Nanobody variants against putative defensin-like protein 237

The target is putative defensin-like protein 237 from Arabidopsis thaliana.

Target sequence: QAKKKRCPIGLHTYGKCGTDRAKFCFSEIESKLSFSKQVLNTISSCRCDDDRQGNKDLYWCQCDRREGRPCPAN

Starting nanobody, numbered sequentially along the chain: EVQLVESGGRLVRTGGSLRLSCAASGYTFSDHAYGWFRQAPGKEREVVAAINWDGERLWYADSVKGRFTISRDNAKNTVYLQMNSLKPEDTAVYYCARNENMVSISLIPEQYDYWGQGTQVTVSS

Co-folded model of the target and the binder:
């Protein structure tokens, strides 16, 4: 049956997603967050959503994981 | 009621070390992500370090990388900031804050819904 969903990795900061949203998001996660190379290898897919607030361009990146802990119940 | 209380700020000499603590109460600590921010007189508040809910994702500002370490102890409902090799430019009031989103690292102050009162760190030459 369906595997237990692993908690995703997220990043929210200044910028725009652009056209290749998944590639941009992985690159941002890889370059901005501190974690081991093994953690990077667990990332399976990414999406990016633009989040413009006023005159500020922001984005939300979220990447699924093949390994890791599930999210907390709430 | 949700509370965050920082402690550990004091006067130290250049090259010294400090550990800041942020004790949380009034909610389920382990379900949240956190950030440490700082504000020097006359400057905007800036993000220093952030940690996700399970402690596996960390972010550090370039100015503190290699010197500061954010960590969390879910059993003690506490977030820490270990500061080594302190410099005069690290002088500021340090704040801990709770991220509204539990899974994301956010560098955006508006994404943090609760803030501590701050603790003063002063680094002398």
């Amino acid at each position: 049956q369906a595997k237990k969903k692993r908690c995703p990795i997220g990043l929210h900061t200044y910028g725009k997603c652009g056209t290749d949203r998944a590639k941009f998001c992985f690159s941002e996660i890889e370059s901005k967050l501190s974690f081991s190379k093994q953690v990077l290898n667990t990332i399976s897919s990414c999406r990016c959503d633009d989040d413009r607030q006023g005159n500020k361009d922001l984005y939300w990146c979220q990447c699924d994981r093949r390994e890791g802990r599930p999210c907390p119940a709430n | 009621e949700v509370q965050l209380v920082e402690s550990g700020g004091r006067l130290v000499r250049t090259g010294g070390s400090l550990r800041l603590s942020c004790a949380a109460s009034g909610y389920t600590f382990s379900d949240h992500a956190y950030g440490w921010f700082r504000q020097a007189p006359g400057k905007e508040r800036e993000v220093v370090a952030a940690i996700n809910w399970d402690g596996e994702r960390l972010w550090y500002a370039d100015s503190v990388k290699g010197r500061f370490t954010i960590s969390r102890d879910n059993a003690k409902n506490t977030v820490y900031l270990q500061m080594n090799s302190l410099k005069p430019e690290d002088t500021a009031v340090y704040y801990c804050a709770r991220n509204e989103n539990m899974v994301s690292i956010s560098l955006i102050p508006e994404q943090y819904d609760y803030w501590g009162q701050g603790t003063q760190v002063t680094v002398s030459s």

All structures and changes in binding described here are computed predictions, not measurements.

Mutant 1. The change p.Val103Phe enlarges a CDR3 residue that rests against target Cys7. Predicted affinity following the change turns out essentially unchanged, and the starting design is kept. Phe103 cannot be placed with confidence, so what the ring does at the interface is unknown.

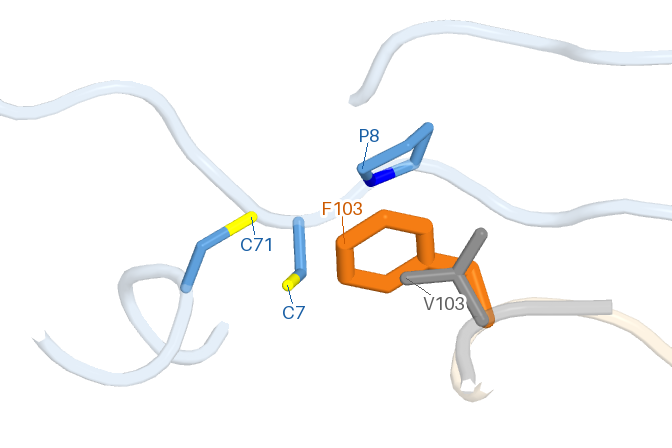
Close-up of p.Val103Phe, with the old side chain in gray, the new one in orange and target Cys7, Pro8 and Cys71 in blue. Here and below, any dashes link polar atoms that lie close in one sampled model; the text goes by what most predictions agree on, which may be fewer bonds.

Mutant 2. In CDR2, p.Trp59Tyr replaces an indole that lies against target Lys32 and Leu33. The substitution enhances predicted affinity and is carried forward. Tyr59 only grazes the same residues. A smaller ring may be easier to accommodate here, but the contacts do not explain the gain.

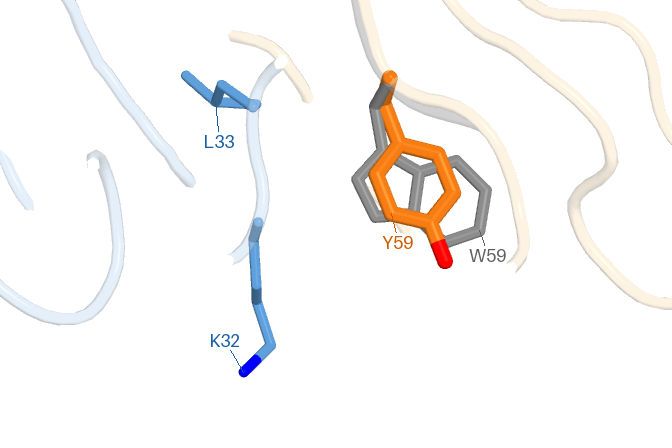
The p.Trp59Tyr change beside target Lys32 and Leu33.

Mutant 3. The change p.His32Tyr alters a CDR1 residue with no consistent target contact. Computationally, this binder binds comparably to the best design so far, and His32 stays. Tyr32 does not engage the target either. Binder Asn101 loses contact with target Trp60, and binder Val103 with target Cys7, at no evident cost.

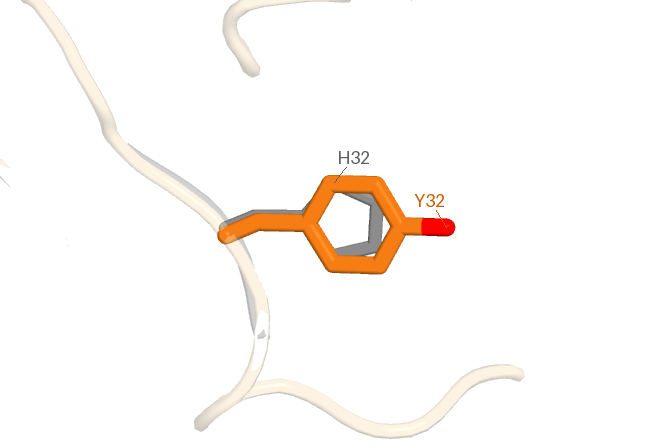
The p.His32Tyr change, with no target residue near enough to be drawn.

Mutant 4. In CDR2, p.Glu56Tyr replaces a carboxylate that forms a salt bridge with target Arg65. With the best design so far as the baseline, the change lowers predicted affinity and is dropped. Tyr56 finds no lasting partner. Binder Trp53, Leu58 and Tyr59 gain contacts, while binder Asp31 leaves target Pro72 and binder Arg57 leaves target Ile9 and Phe35. The likeliest cause is the missing charge pair, which a neutral ring cannot supply.

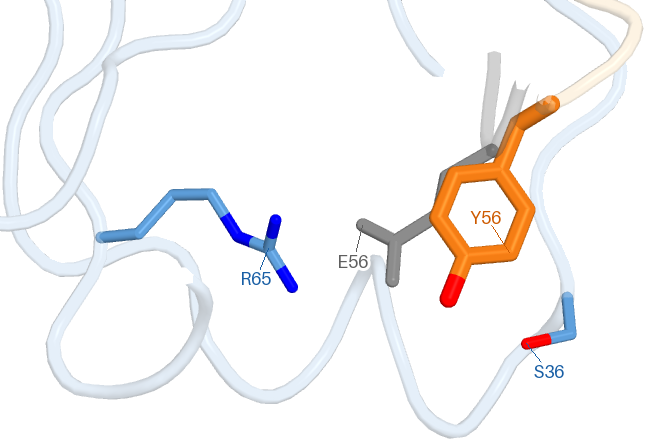
The p.Glu56Tyr change with target Ser36 and Arg65.

Mutant 5. The pair p.Asn101Met + p.Ile108Thr alters CDR3, where Asn101 touches target Trp60 and Ile108 sits against target His12, Thr13, Tyr14 and Leu58. Set against the best design so far, its predicted affinity comes out far behind, and neither change is kept. Neither new side chain has a reliable modelled position. A smaller, polar threonine plausibly covers the partly aromatic target patch less well than isoleucine, but the methionine may share the blame.

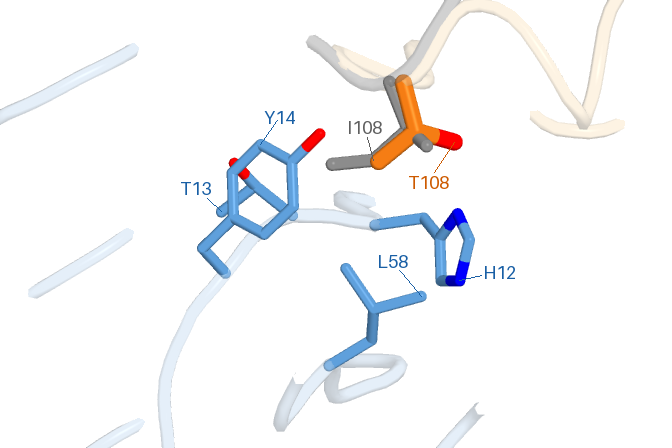
The p.Ile108Thr change with target His12, Thr13, Tyr14 and Leu58.

Mutant 6. The change p.Trp53Ser removes a large CDR2 ring that contacts target Cys7, Arg69 and Pro72. Predicted affinity turns out much lower, so Trp53 stays. Where the serine sits is uncertain. The indole probably serves as an anchor, spanning loop residues from both ends of the target chain with a broad surface that serine lacks.

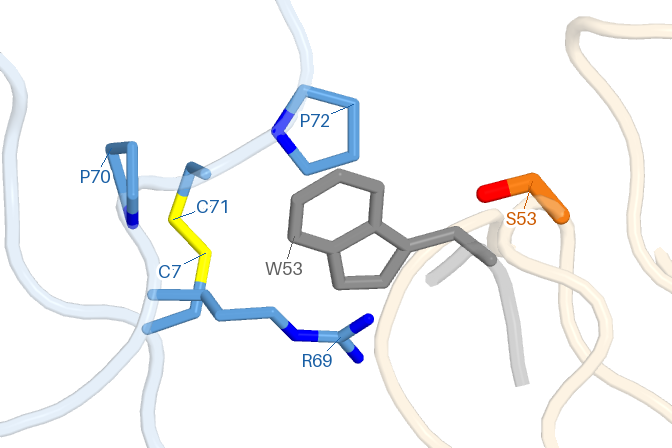
The p.Trp53Ser change near target Cys7 and the stretch from Arg69 to Pro72.

Mutant 7. In p.Trp53Ile + p.Asn101Val, branched aliphatic residues replace both that tryptophan and the asparagine beside target Trp60. The substitutions sharply reduce predicted affinity and are discarded. Neither new residue can be located reliably. Their effects cannot be separated, though together with mutant 6 the result suggests that binder position 53 needs a large, flat side chain and that hydrophobicity alone is not enough.

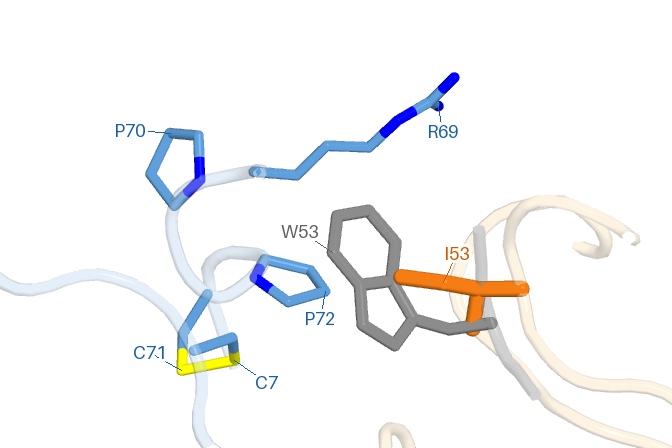
The p.Trp53Ile change near target Cys7, Arg69 and Pro72.

Mutant 8. The pair p.Leu58Ser + p.Asn101Tyr changes binder Leu58, whose backbone hydrogen-bonds to that of target Ser34, and binder Asn101, which touches target Trp60. Computationally, this binder binds less favorably than the best design so far and is set aside. Ser58 keeps the backbone bond and Tyr101 still meets target Trp60. Binder Trp53, Asp54 and Glu56 even add contacts with target Cys71, Arg69 and Val39, respectively. These contacts do not account for the decline, and either change could be responsible.

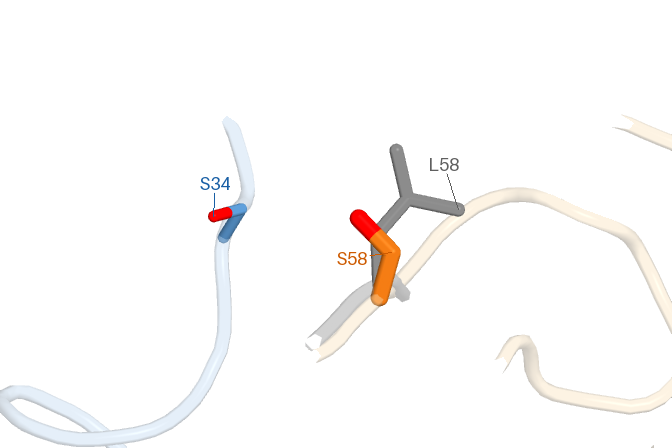
The p.Leu58Ser change beside target Ser34.

Mutant 9. In CDR1, p.Asp31Tyr replaces a short acidic side chain lying against target Pro72. Relative to the best design so far, the change raises predicted affinity and is carried forward alongside Tyr59. Tyr31 touches the same proline. Aromatic rings often stack well on proline, so the gain may reflect a better contact with an unchanged partner.

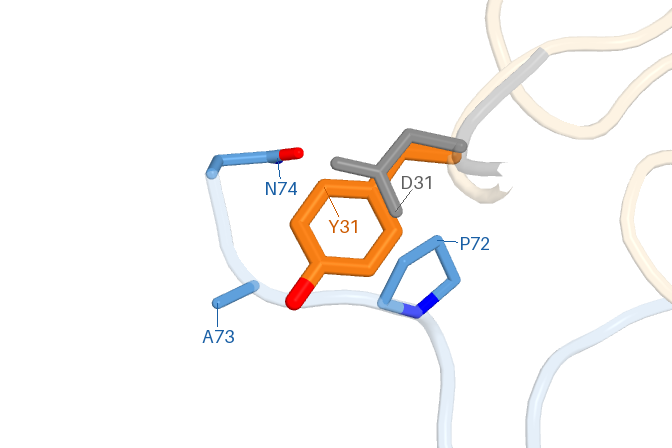
The p.Asp31Tyr change with target Pro72, Ala73 and Asn74.

Mutant 10. The change p.Arg57Val replaces a CDR2 arginine that leans on target Ile9 and Phe35 while holding its positive charge near target Arg65. Its predicted affinity comes out even with the best design so far, and the change is not adopted. Val57 only brushes target Ser34 and Phe35. Neighboring binder residues add contacts with target Phe35 and Arg69, while binder Trp53 loses target Cys7. Relief of charge repulsion may be offset by looser packing in this background.

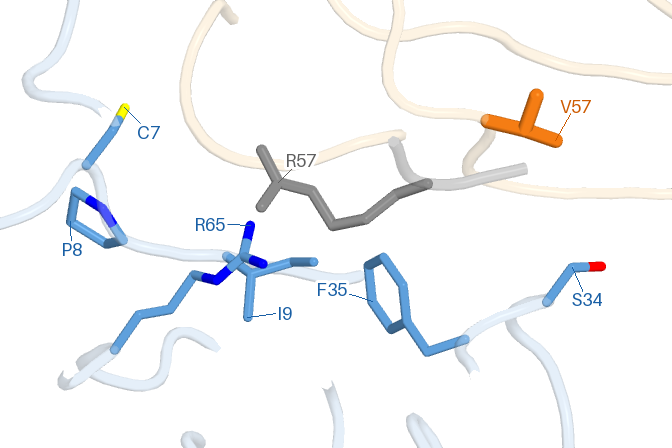
The p.Arg57Val change with target Ile9, Ser34, Phe35 and Arg65.

Mutant 11. In CDR3, p.Asn101Gly removes the side chain that touches target Trp60. Predicted affinity turns out about the same, and Asn101 is retained. Gly101 makes no lasting target contact, and binder Trp53 loses a contact with target Pro70. The asparagine therefore seems to contribute little, although tolerance of glycine does not show that bulkier residues would fit.

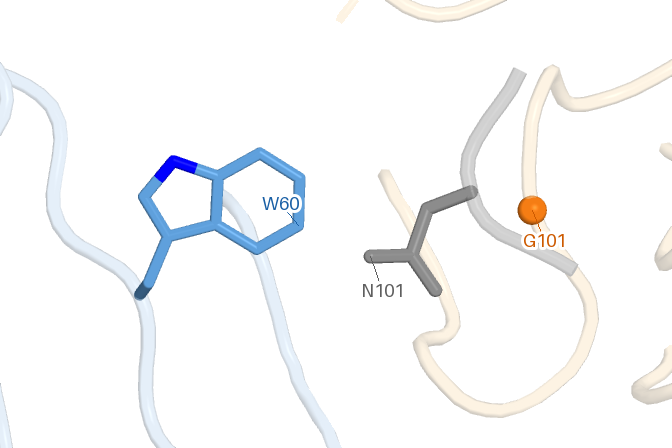
The p.Asn101Gly change beside target Trp60.

Mutant 12. The pair p.Tyr31Thr + p.Met102Val shrinks a CDR1 residue and a CDR3 residue that both contact target Pro72. The substitutions enhance predicted affinity, and both are carried forward. Thr31 stays against the proline, whereas Val102 has no consistent target partner. Binder Glu56 gains a backbone hydrogen bond with target Ser36, plus packing and a salt bridge with target Lys37, while binder Trp53 loses target Cys7 and Pro70. The smaller residues may let the loops settle differently, but neither can be credited alone.

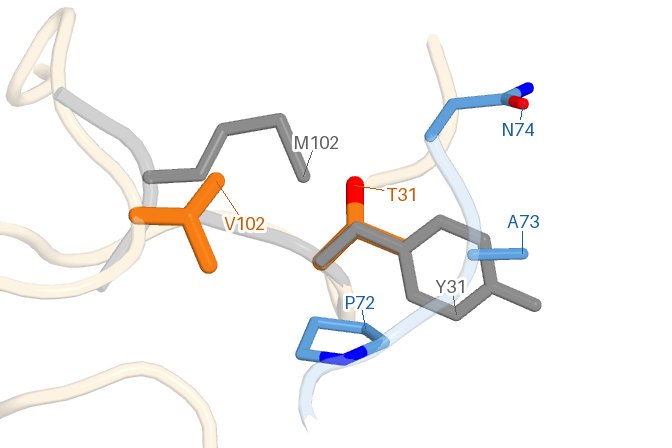
The changes p.Tyr31Thr + p.Met102Val with target Pro72, Ala73 and Asn74.

Mutant 13. The change p.Arg57Val is now made alongside Thr31 and Val102, with binder Arg57 still against target Ile9 and Phe35 and close to target Arg65. Computationally, this binder binds more favorably than the best design so far and takes its place. Val57 nestles among target Ile9, Leu33 and Phe35. Binder Trp53 regains target Cys7, binder Tyr59 meets target Leu33, and binder Glu56 trades target Ser36 and Lys37 for Val39. Valine now appears to fill the hydrophobic patch as well as remove the repulsion, which could explain the difference from mutant 10.

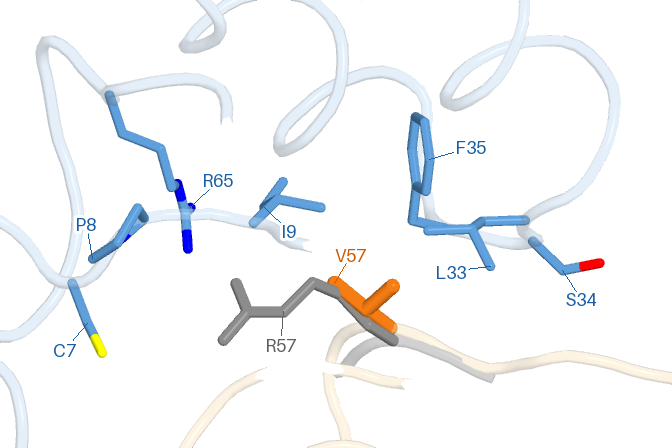
The p.Arg57Val change with target Ile9, Leu33, Phe35 and Arg65.

Mutant 14. In CDR3, p.Ser104Ile replaces a small polar residue that touches target Gly10 and Trp60. The change keeps predicted affinity at the level of the best design so far, and Ser104 stays. Ile104 holds those contacts and also reaches target Leu11 and His12, but binder Val57 loses target Phe35 and binder Asn101 loses target Trp60. The local gains and the losses elsewhere may cancel.

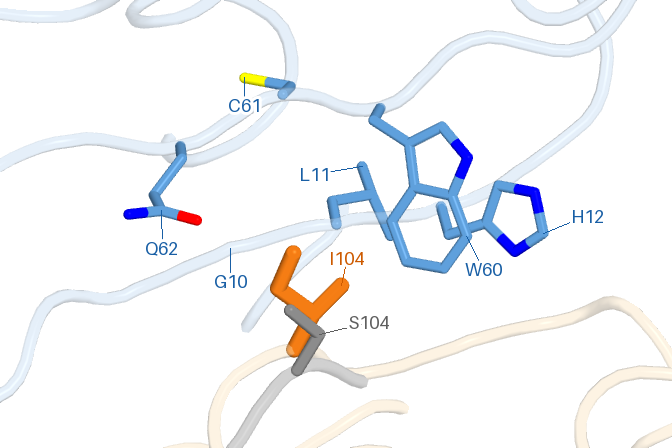
The p.Ser104Ile change with target Gly10, Leu11, His12 and Trp60.

Mutant 15. The change p.Thr31Asp restores the starting residue where binder Thr31 contacts target Pro72. Set against the best design so far, its predicted affinity comes out even, and Thr31 is kept. Asp31 still touches the proline. The salt bridge from binder Asp54 to target Arg69 disappears, as do contacts from binder Val57 to target Phe35 and binder Leu107 to target Leu11. Threonine thus seems to offer no particular advantage over aspartate here.

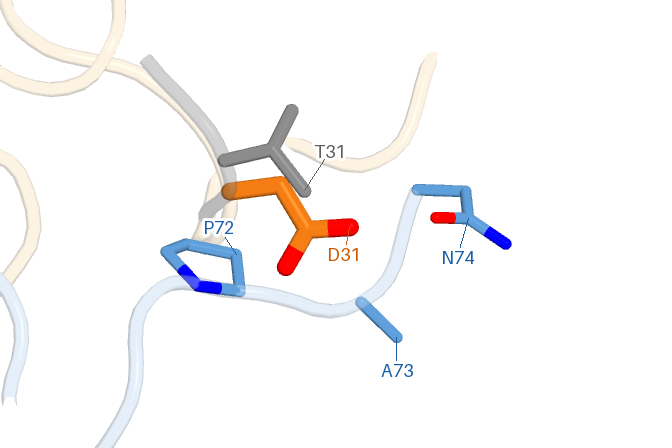
The p.Thr31Asp change with target Pro72, Ala73 and Asn74.

Mutant 16. The pair p.His32Tyr + p.Tyr59Trp alters binder His32, which lacks a regular target partner, and binder Tyr59, which rests on target Leu33. Predicted affinity turns out essentially unchanged, and neither change is kept. Tyr32 skims target Asn74, and Trp59 covers target Lys32 and Leu33. Other contacts shift both ways, with binder Ser104 gaining a hydrogen bond to target Trp60 and binder Asp54 losing its salt bridge. The advantage of Tyr59 in mutant 2 may depend on the background, or Tyr32 may mask its loss.

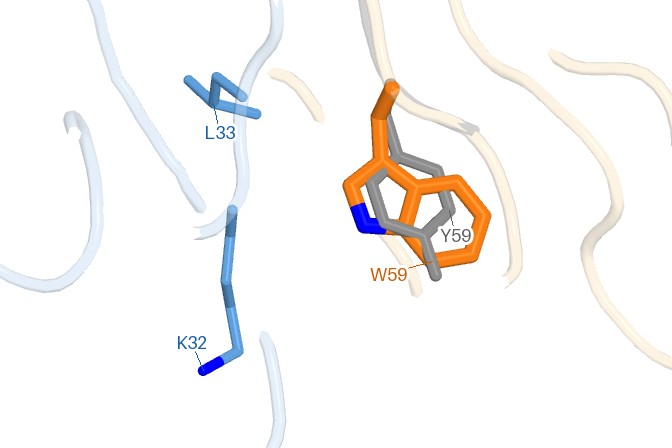
The p.Tyr59Trp change beside target Lys32 and Leu33.

Mutant 17. The pair p.Leu58Thr + p.Gln111Gly changes binder Leu58, bonded through its backbone to target Ser34, and binder Gln111, which lies against target Trp60. The substitutions are neutral for predicted affinity and are not adopted. Thr58 preserves the backbone bond, and Gly111 makes only glancing contact with target His12. Binder Ser104 and Ser106 gain hydrogen bonds to target Trp60 and the target His12 backbone, respectively. These may compensate, or the replaced side chains may simply contribute little.

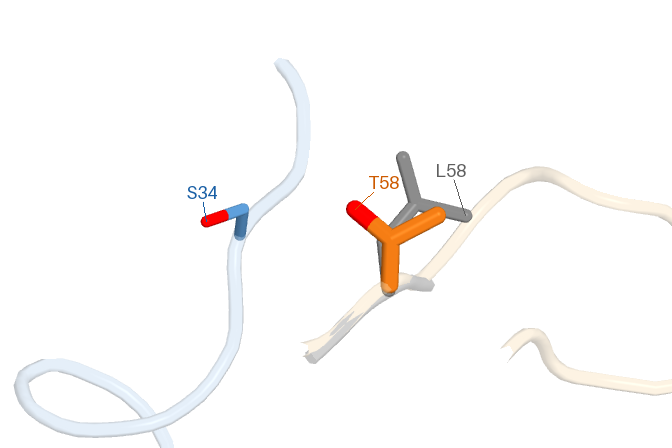
The p.Leu58Thr change beside target Ser34.

The best design overall is mutant 13, which carries p.Asp31Thr + p.Arg57Val + p.Trp59Tyr + p.Met102Val relative to the start. It is predicted to bind far better than the starting nanobody, and its interface is modelled with confidence.

Final sequence: EVQLVESGGRLVRTGGSLRLSCAASGYTFSTHAYGWFRQAPGKEREVVAAINWDGEVLYYADSVKGRFTISRDNAKNTVYLQMNSLKPEDTAVYYCARNENVVSISLIPEQYDYWGQGTQVTVSS

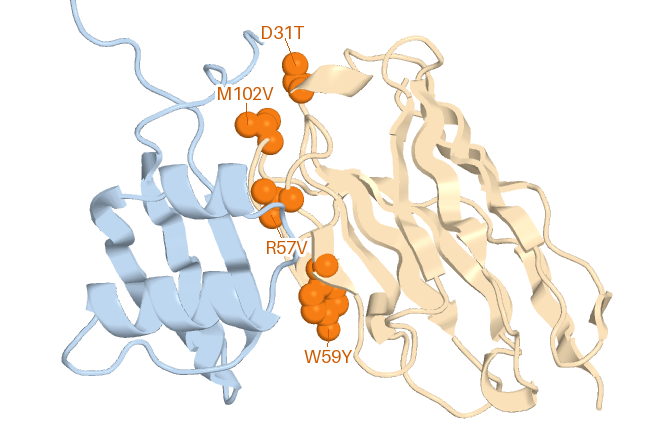
The whole final complex, with the target in pale blue, the binder in pale orange and the side chains that differ from the start as orange spheres.

The predictions favor a binder whose CDR3 runs along the target strand from Gly10 to Tyr14. Binder Ile105 and Leu107 supply backbone hydrogen bonds, binder Ser106 bonds to target His12, and hydrophobic Ile108 covers the patch around target Tyr14 and Leu58. In CDR2, they favor tryptophan at 53 against target Cys7, Arg69 and Pro72, an acidic residue at 56 paired with target Arg65, and a backbone bond from 58 to target Ser34. A compact, uncharged valine suits binder position 57 when it can settle among target Ile9, Leu33 and Phe35, as it does alongside binder Thr31 and Val102. At binder position 59, tyrosine does at least as well as tryptophan.

The predictions argue against shrinking binder Trp53 or giving up the charge of binder Glu56. They also caution against threonine at 108, serine at 58 and bulkier residues at 101 of the binder, although that evidence comes only from paired changes. Larger side chains at binder positions 32, 103 and 104 bring no predicted benefit.